# Antibody Fv variants against ribosomal protein bS6

The starting design was an antibody Fv modelled against a helix, the neighbouring strands and a short loop of small ribosomal subunit protein bS6 from the Patescibacteria group. All structures here were computed, and every statement about binding is a prediction drawn from a modelled interface, not a measurement.

Target sequence: MNRNYELVVILDPELKAEEQEKLLSKIKKQIAEAEGAIAEAKELGKKELAYPIRKKKAGIFYVFNFSLTSEKAASLEQKLRMEEQVLRFLLVVKETPLDKKEGDKGGK

Starting design: VH: QITLKESGPTLVKPTQTLTLTCTFSGFSVTDSNFRLSWIRQPPGKALEWLALIDSDGKVYNNPSLKSRLTVTKDTSKNQVVLTMTNMDPVDTATYYCARVGVISGLLYWGQGTLVTVSS VL: DIQMTQSPSSLSTSVGDRVTITCRASQGVDEGLAWYQQKPGKAPKLLIYEASLLQSGVASRFSGSGSGTDFTFTISSLQPEDVATYFCQQRDSTPYTFGQGTKLEIK

In silico complex, binder last:
Amino acid sequence: MNRNYELVVILDPELKAEEQEKLLSKIKKQIAEAEGAIAEAKELGKKELAYPIRKKKAGIFYVFNFSLTSEKAASLEQKLRMEEQVLRFLLVVKETPLDKKEGDKGGK
Amino acid sequence: QITLKESGPTLVKPTQTLTLTCTFSGFSVTDSNFRLSWIRQPPGKALEWLALIDSDGKVYNNPSLKSRLTVTKDTSKNQVVLTMTNMDPVDTATYYCARVGVISGLLYWGQGTLVTVSS
Amino acid sequence: DIQMTQSPSSLSTSVGDRVTITCRASQGVDEGLAWYQQKPGKAPKLLIYEASLLQSGVASRFSGSGSGTDFTFTISSLQPEDVATYFCQQRDSTPYTFGQGTKLEIK
Repeated sequence: MNRNYELVVILDPELKAEEQEKLLSKIKKQIAEAEGAIAEAKELGKKELAYPIRKKKAGIFYVFNFSLTSEKAASLEQKLRMEEQVLRFLLVVKETPLDKKEGDKGGK
Repeated sequence: QITLKESGPTLVKPTQTLTLTCTFSGFSVTDSNFRLSWIRQPPGKALEWLALIDSDGKVYNNPSLKSRLTVTKDTSKNQVVLTMTNMDPVDTATYYCARVGVISGLLYWGQGTLVTVSS
Repeated sequence: DIQMTQSPSSLSTSVGDRVTITCRASQGVDEGLAWYQQKPGKAPKLLIYEASLLQSGVASRFSGSGSGTDFTFTISSLQPEDVATYFCQQRDSTPYTFGQGTKLEIK
């Protein structure tokens, strides 16, 4: 029932460190309350956007890898849509090394 | 590419004031989430956290050294300056500046500069 | 100030062995703990933050666990390039103090 997810979060580049910490802590708590475990979190820094989002030409990028059930991941997605200071997020299922990766069917 | 570099004197006499400059690229002192720390390490010994400066210019100093430390940022030069008064031989150490991550610890470090305090 | 006590102070073990280093805080720091690797003549490198989160580009054999006052850093299978000194740092409250370090060697 648990799936591995990757969440990319793009924050308003004008947020101060304390505001970013507060928002990211909220996201991590939501994952923990859903009984998810964060395996990895990456701070990628400020990056220019390919196109402006809400008139912002840059964003601050974070990546979280964690496991959740699909139902709880959908709930997390809905909560993230409510976050005004999140410019964009992308939540995708991440395949495990044992899923049908290239090596599993290499003879094909 | 984020890089940092410490610069300043490598030899200081007791009682003198040390001034070190952190120059960096790949981020700006004007970034809203800017935070930068100073850390030192006496030869062969543990790391000691000295100070942190944030985007608003607010400084948090190690209480054991706070009367001796001044940290400022220079927006026009995109750099941070550490000043430490009344240097003593026990202050001999490698001094580092480091970019502080929002959720990460000391994420990017300069190479460090050894400062020797000797008569 | 929150004191951080690491153990052991030094450790000598073989390639492929599991390595465990512990760090104890004098006061609770929740998950506000980072682990750093430092090779001779080099600046420290962040490996683990928030007690258990792996920094980007860090090998998966490194891991961390714990909360509150007791923390563990693990190398699942020691490699020759892991010879270094390892430091913990609490990041809950200023001053953000470091542990005394653990020297790791291969015998």

Binder residues carry H: or L: for the heavy or light chain, and target residues have no prefix. Numbering is sequential along each chain, not by an antibody scheme.

CDR-H3 lay at the centre, with H:Val102 and H:Ile103 between the target's helix and strands, and the loop's backbone hydrogen-bonded to Glu43. CDR-H1 met the loop from Pro13 to Lys16, while CDR-L2 rested along the strand from Ile38 to Lys42. Salt bridges joined H:Asp31 to Lys46, H:Asp56 to Lys16 and L:Glu50 to Lys28. Each candidate was made from, and compared with, the best design so far, called the incumbent.

## H:Gly101→Tyr

Predicted affinity fell with H:Gly101→Tyr in CDR-H3. The glycine had only grazed Glu43, and the tyrosine variant could not be placed reliably. A large ring may not fit at this point in the loop.

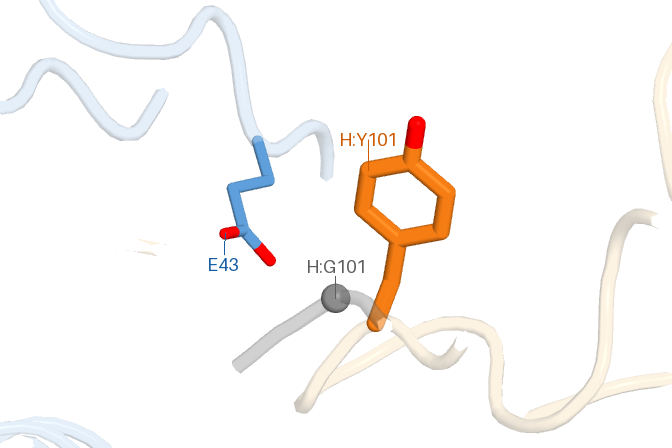
H:Gly101→Tyr is shown beside Glu43, with the old residue in gray, the new one in orange and the target in blue. Dashes in these pictures mark polar contacts in a single prediction; only those that persist from model to model count as bonds in the text.

## H:Asp54→Ala

The CDR-H2 substitution H:Asp54→Ala came out far behind in the prediction. The aspartate had made no lasting contact with the target, yet without it the binding pose became uncertain. Contacts do not explain this, though the side chain may have helped shape its own loop.

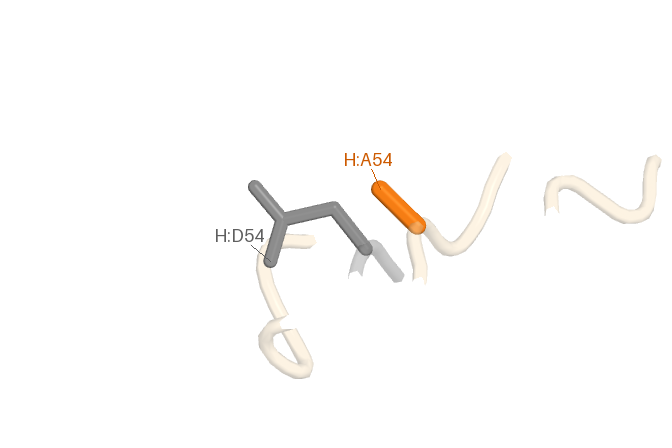
H:Asp54→Ala is shown with no target residue near enough to draw.

## H:Ser32→Asp

Computed binding went down sharply with H:Ser32→Asp in CDR-H1. The serine had hydrogen-bonded to the backbone of Pro13 and Leu15 while resting against Glu14 and Lys16. The variant gave no dependable pose. Aspartate cannot donate a hydrogen bond as a hydroxyl does, and its charge probably suited neither the backbone carbonyls nor Glu14.

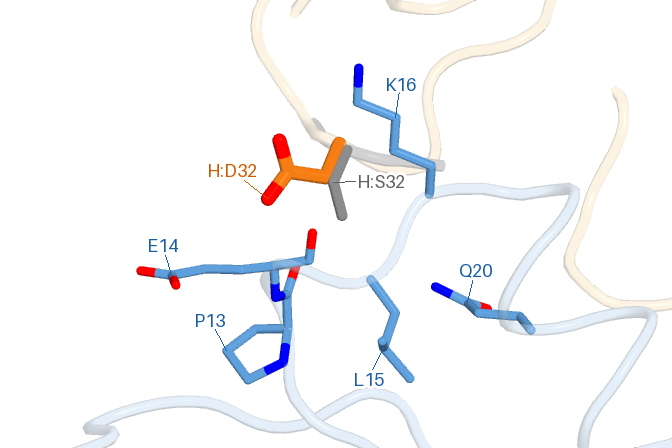
H:Ser32→Asp is overlaid on the earlier pose, with Pro13, Glu14, Leu15, Lys16 and Gln20.

## H:Asn33→Tyr

With H:Asn33→Tyr in CDR-H1, predicted affinity rose. The asparagine had reached only Ala17 and Gln20 on the helix. Tyrosine kept both, extended to Lys46 and Ile60 on the strands, and hydrogen-bonded to the Lys46 backbone. Its ring appeared to span the gap, covering surface while offering a polar tip to the far side. This candidate became the incumbent.

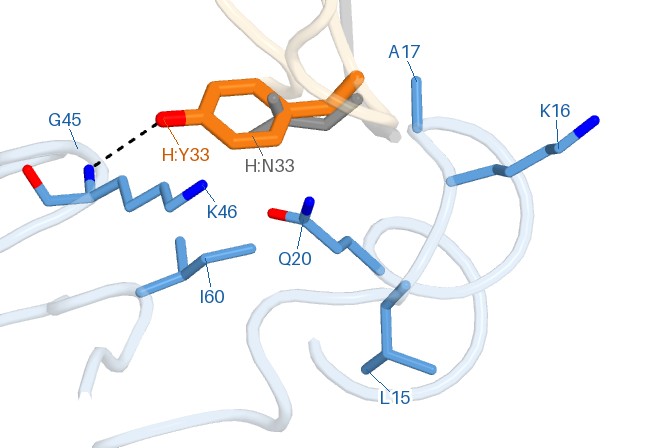
H:Asn33→Tyr is shown among target residues including Ala17, Gln20, Lys46 and Ile60.

## H:Gly101→Asp

The predicted effect of H:Gly101→Asp was strongly negative. Glycine's faint contact with Glu43 disappeared, the aspartate found no regular partner, and the binder shifted. H:Tyr33 lost its hold on Lys46, including the hydrogen bond, and H:Ser32 left Lys16.

New contacts, among them a salt bridge from H:Arg99 to Glu43, did not compensate. Together with the tyrosine result, this suggested that the loop depends on glycine's small size or backbone freedom.

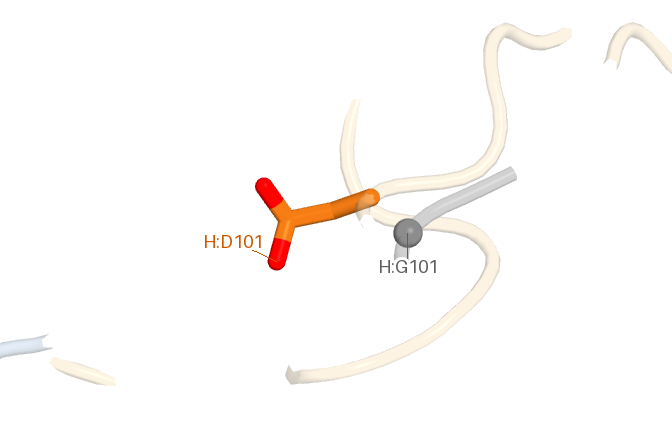
H:Gly101→Asp is shown with the old binder overlaid on the new pose and no target residue in drawing range.

## L:Gly32→Lys and L:Thr94→Tyr

A candidate pairing L:Gly32→Lys in CDR-L1 with L:Thr94→Tyr in CDR-L3 came out ahead in the prediction. Neither position touched the target consistently before or after. Elsewhere, H:Ser32 lost contact with Lys16, and L:Ser56 with Lys42. The contacts leave the gain unexplained, and neither substitution can be credited alone. Both were carried forward with H:Tyr33.

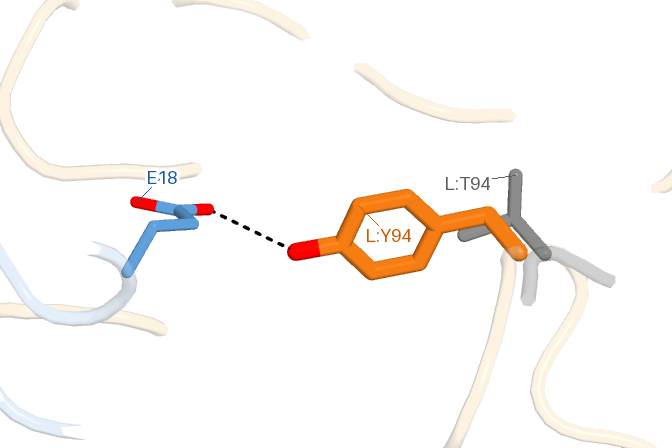
L:Thr94→Tyr is shown near Glu18, with the old binder overlaid on the new pose.

## H:Tyr33→Asn

Computed binding went down on the reversion H:Tyr33→Asn. Tyrosine had touched Lys16, Ala17, Gln20, Lys46 and Ile60, whereas asparagine kept only Ala17 and made no hydrogen bond to Lys46. The H:Asp31 salt bridge also went, although H:Val102 gained contact with Tyr62. This supported the idea that the ring's reach mattered.

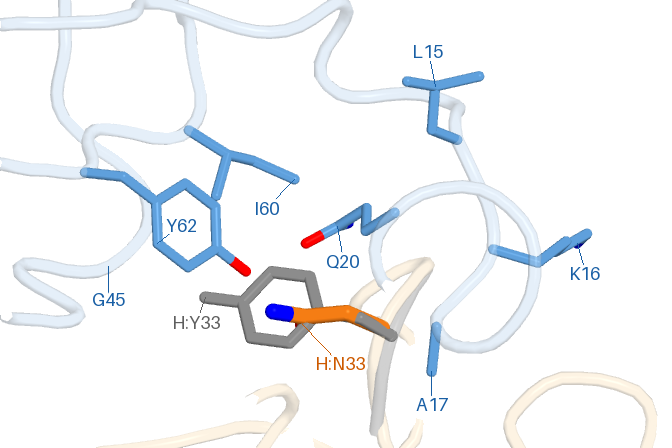
H:Tyr33→Asn is shown with target residues including Lys16, Ala17, Gln20, Ile60 and Tyr62.

## H:Ser32→Thr

H:Ser32→Thr had a negative predicted effect. Threonine kept the hydrogen bonds to the Pro13 and Leu15 backbone and the contact with Glu14, so the contacts offer no explanation. Since aspartate had also lost ground, the site may be too tight for anything larger than serine.

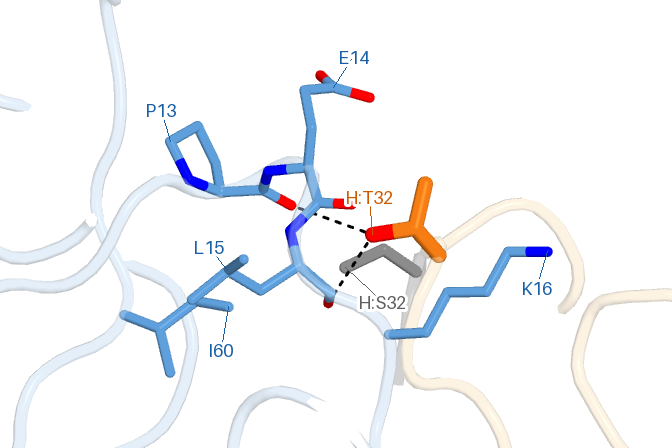
H:Ser32→Thr is shown with Pro13, Glu14, Leu15, Lys16 and Ile60.

## L:Leu53→Arg

In CDR-L2, L:Leu53→Arg made predicted affinity fall. The incumbent's leucine lay against Ala41, while arginine lay against Ile38 and formed no salt bridge. An unpaired positive charge was plausibly a poor match for this nonpolar patch near Lys28.

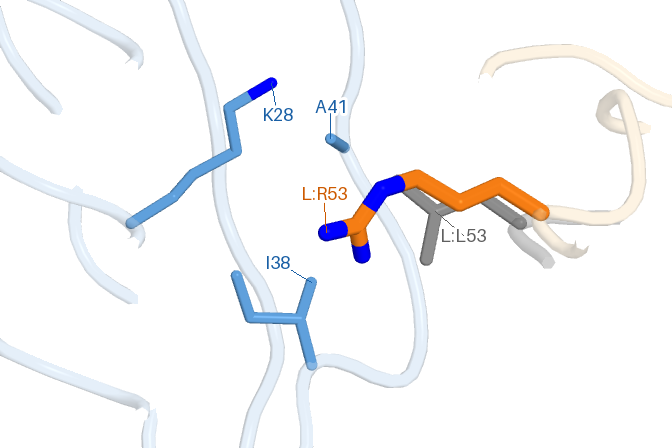
L:Leu53→Arg is shown with Lys28, Ile38 and Ala41.

## H:Tyr33→Asn and H:Gly101→Asn

Combining H:Tyr33→Asn with H:Gly101→Asn left the candidate behind in the prediction. H:Asn33 traded tyrosine's broad contacts for a hydrogen bond to Glu43, which H:Asn101, like glycine, only brushed. H:Ile103 lost its contact and backbone hydrogen bond with Glu43, and H:Asp31 its salt bridge, despite added contacts at H:Asp56 and H:Val102.

Removing the tyrosine had already been unfavourable by itself, so the part played by H:Asn101 remained unclear.

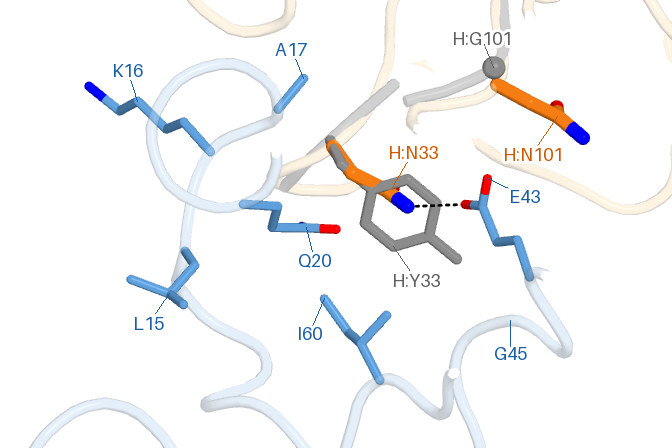
H:Tyr33→Asn and H:Gly101→Asn are shown with target residues including Ala17, Gln20, Glu43 and Ile60.

## L:Leu53→Met

Predicted affinity was about unchanged by L:Leu53→Met. Methionine stretched along Ile38, Ala39 and Glu40 in place of leucine's contact with Ala41, and the H:Asp31 salt bridge to Lys46 was lost. The patch seemed to accept another nonpolar side chain without rewarding its wider reach. The incumbent kept leucine.

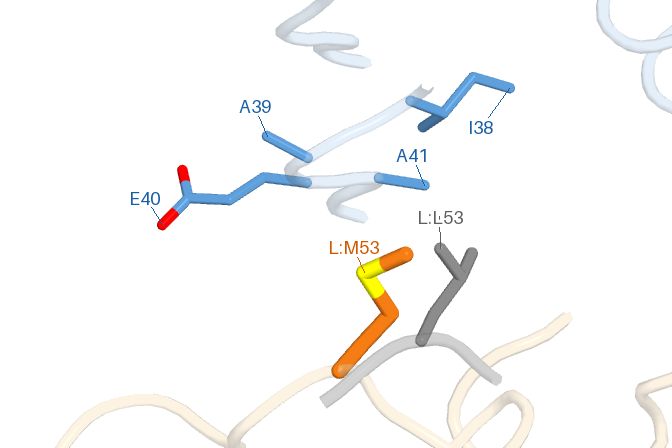
L:Leu53→Met is shown along Ile38, Ala39, Glu40 and Ala41.

## H:Ile103→Lys

With H:Ile103→Lys in CDR-H3, computed binding went down steeply. Isoleucine had nestled against Ala41, Glu43 and Tyr62, its backbone hydrogen-bonded to Glu43. No trustworthy placement emerged for the variant. Burying a charge in this partly hydrophobic groove was probably costly, even with a glutamate nearby.

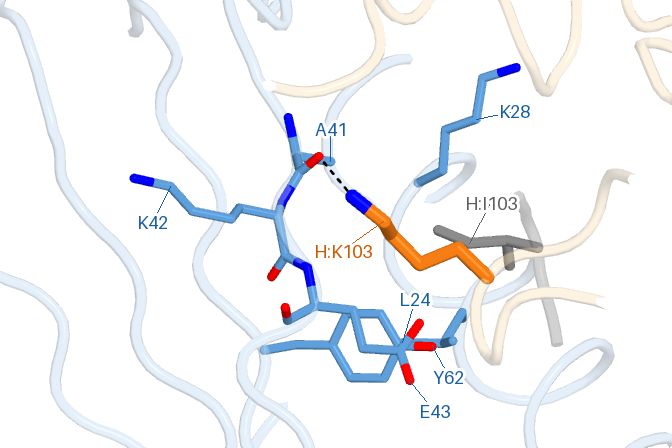
H:Ile103→Lys is shown with Leu24, Lys28, Ala41, Lys42, Glu43 and Tyr62.

## H:Ser55→Trp

H:Ser55→Trp in CDR-H2 had a large negative predicted effect. Serine had scarcely reached Lys16, and tryptophan pressed against it. Across the interface, L:Glu50 came close to the like-charged Glu21. The rigid, bulky ring may have disturbed the binder's seating, though these contacts hardly account for so large a loss.

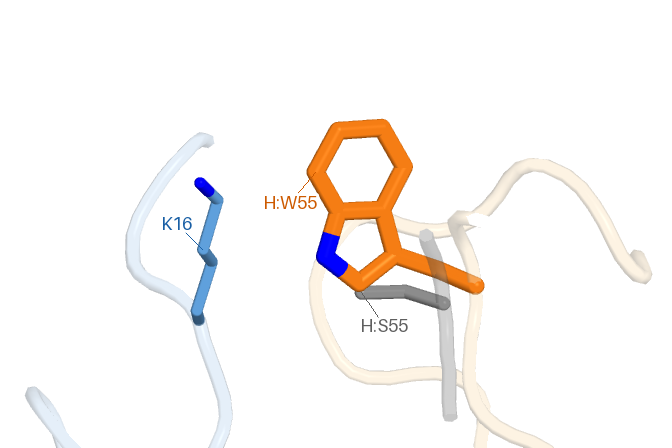
H:Ser55→Trp is shown beside Lys16.

## H:Ser55→Met

The candidate with H:Ser55→Met came out roughly level in the prediction. Like serine, methionine only skimmed Lys16. A flexible chain could presumably turn aside where tryptophan could not, so extra size alone did not appear harmful. Serine was retained.

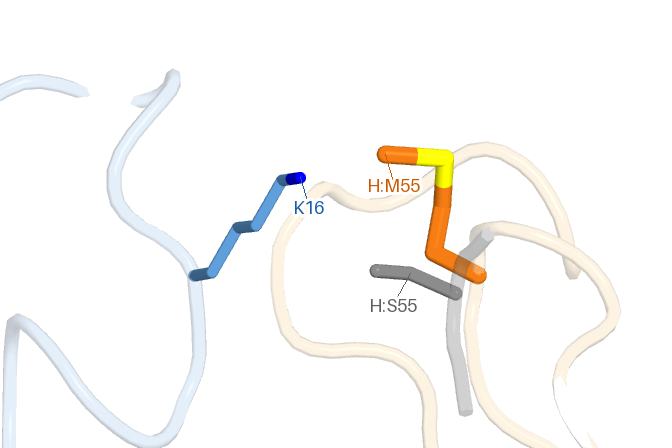
H:Ser55→Met is shown beside Lys16.

## H:Asp56→Lys and H:Ile103→Arg

Predicted affinity fell a long way when H:Asp56→Lys in CDR-H2 accompanied H:Ile103→Arg in CDR-H3. The complex could not be modelled with confidence. The first substitution put a positive charge where aspartate had paired with Lys16, and the second put one in isoleucine's place beside Ala41 and Tyr62. Either could have done harm, and their effects were not separated.

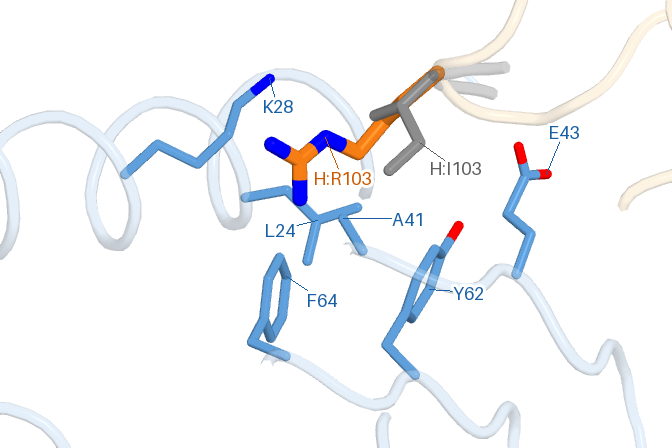
H:Ile103→Arg is overlaid on the earlier pose, with Leu24, Lys28, Ala41, Glu43, Tyr62 and Phe64.

## H:Ser104→His

Computed binding went up with H:Ser104→His in CDR-H3. Serine had hydrogen-bonded to Glu43 through both backbone and side chain. Histidine instead leaned against Glu43 and hydrogen-bonded to the Ala41 backbone.

Around it, H:Arg99 formed a salt bridge with Glu43, H:Ile103 met Glu21, and L:Ser56 hydrogen-bonded to Glu40. H:Ile103 gave up its interactions with Glu43, and H:Asp31 its salt bridge. The gain may reflect this wider rearrangement as much as the ring's ability to cover surface and hydrogen-bond at once. This candidate became the incumbent.

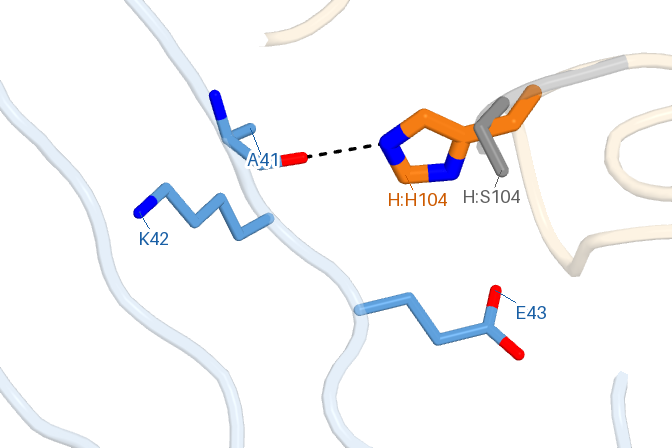
H:Ser104→His is shown with Ala41, Lys42 and Glu43.

## The design with H:Asn33→Tyr, H:Ser104→His, L:Gly32→Lys and L:Thr94→Tyr

The best design overall carried these four substitutions. It came out far ahead of the start in the prediction, with a confidently modelled interface.

Final design: VH: QITLKESGPTLVKPTQTLTLTCTFSGFSVTDSYFRLSWIRQPPGKALEWLALIDSDGKVYNNPSLKSRLTVTKDTSKNQVVLTMTNMDPVDTATYYCARVGVIHGLLYWGQGTLVTVSS VL: DIQMTQSPSSLSTSVGDRVTITCRASQGVDEKLAWYQQKPGKAPKLLIYEASLLQSGVASRFSGSGSGTDFTFTISSLQPEDVATYFCQQRDSYPYTFGQGTKLEIK

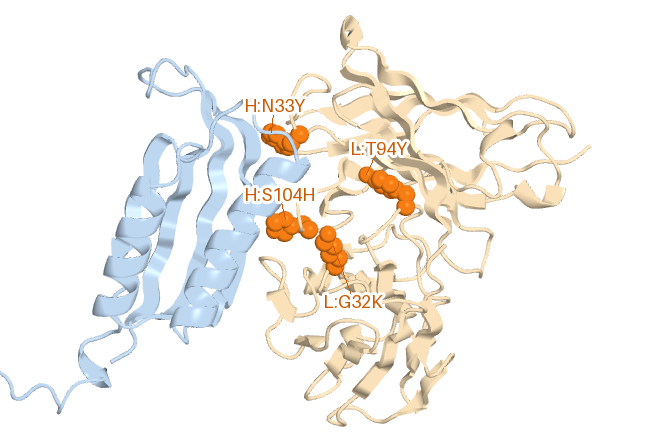
The whole final complex is shown with the target in pale blue, the binder in pale orange and the side chains that differ from the start as orange spheres.

## What the predictions favoured against bS6

In CDR-H1, the predictions favoured a small hydroxyl at H:Ser32 for the Pro13 and Leu15 backbone, and an aromatic ring with a polar tip at H:Tyr33 to reach from the helix to Lys46 and Ile60. In CDR-H3, they favoured glycine at H:101, a nonpolar side chain at H:103 beside the unvaried H:Val102, and histidine at H:104 against the strand. Leucine and methionine served about equally at L:53. L:Lys32 and L:Tyr94 were favoured as a pair, and H:Asp54 was worth keeping, although none had a consistent target partner.

The final model also held salt bridges from H:Asp56 to Lys16, H:Arg99 to Glu43, L:Glu50 to Lys28 and L:Arg91 to Glu21, none of them tested in isolation. The predictions argued against positive charge at H:103 or L:53, tyrosine or aspartate at H:101, aspartate or even threonine at H:32, and tryptophan at H:55.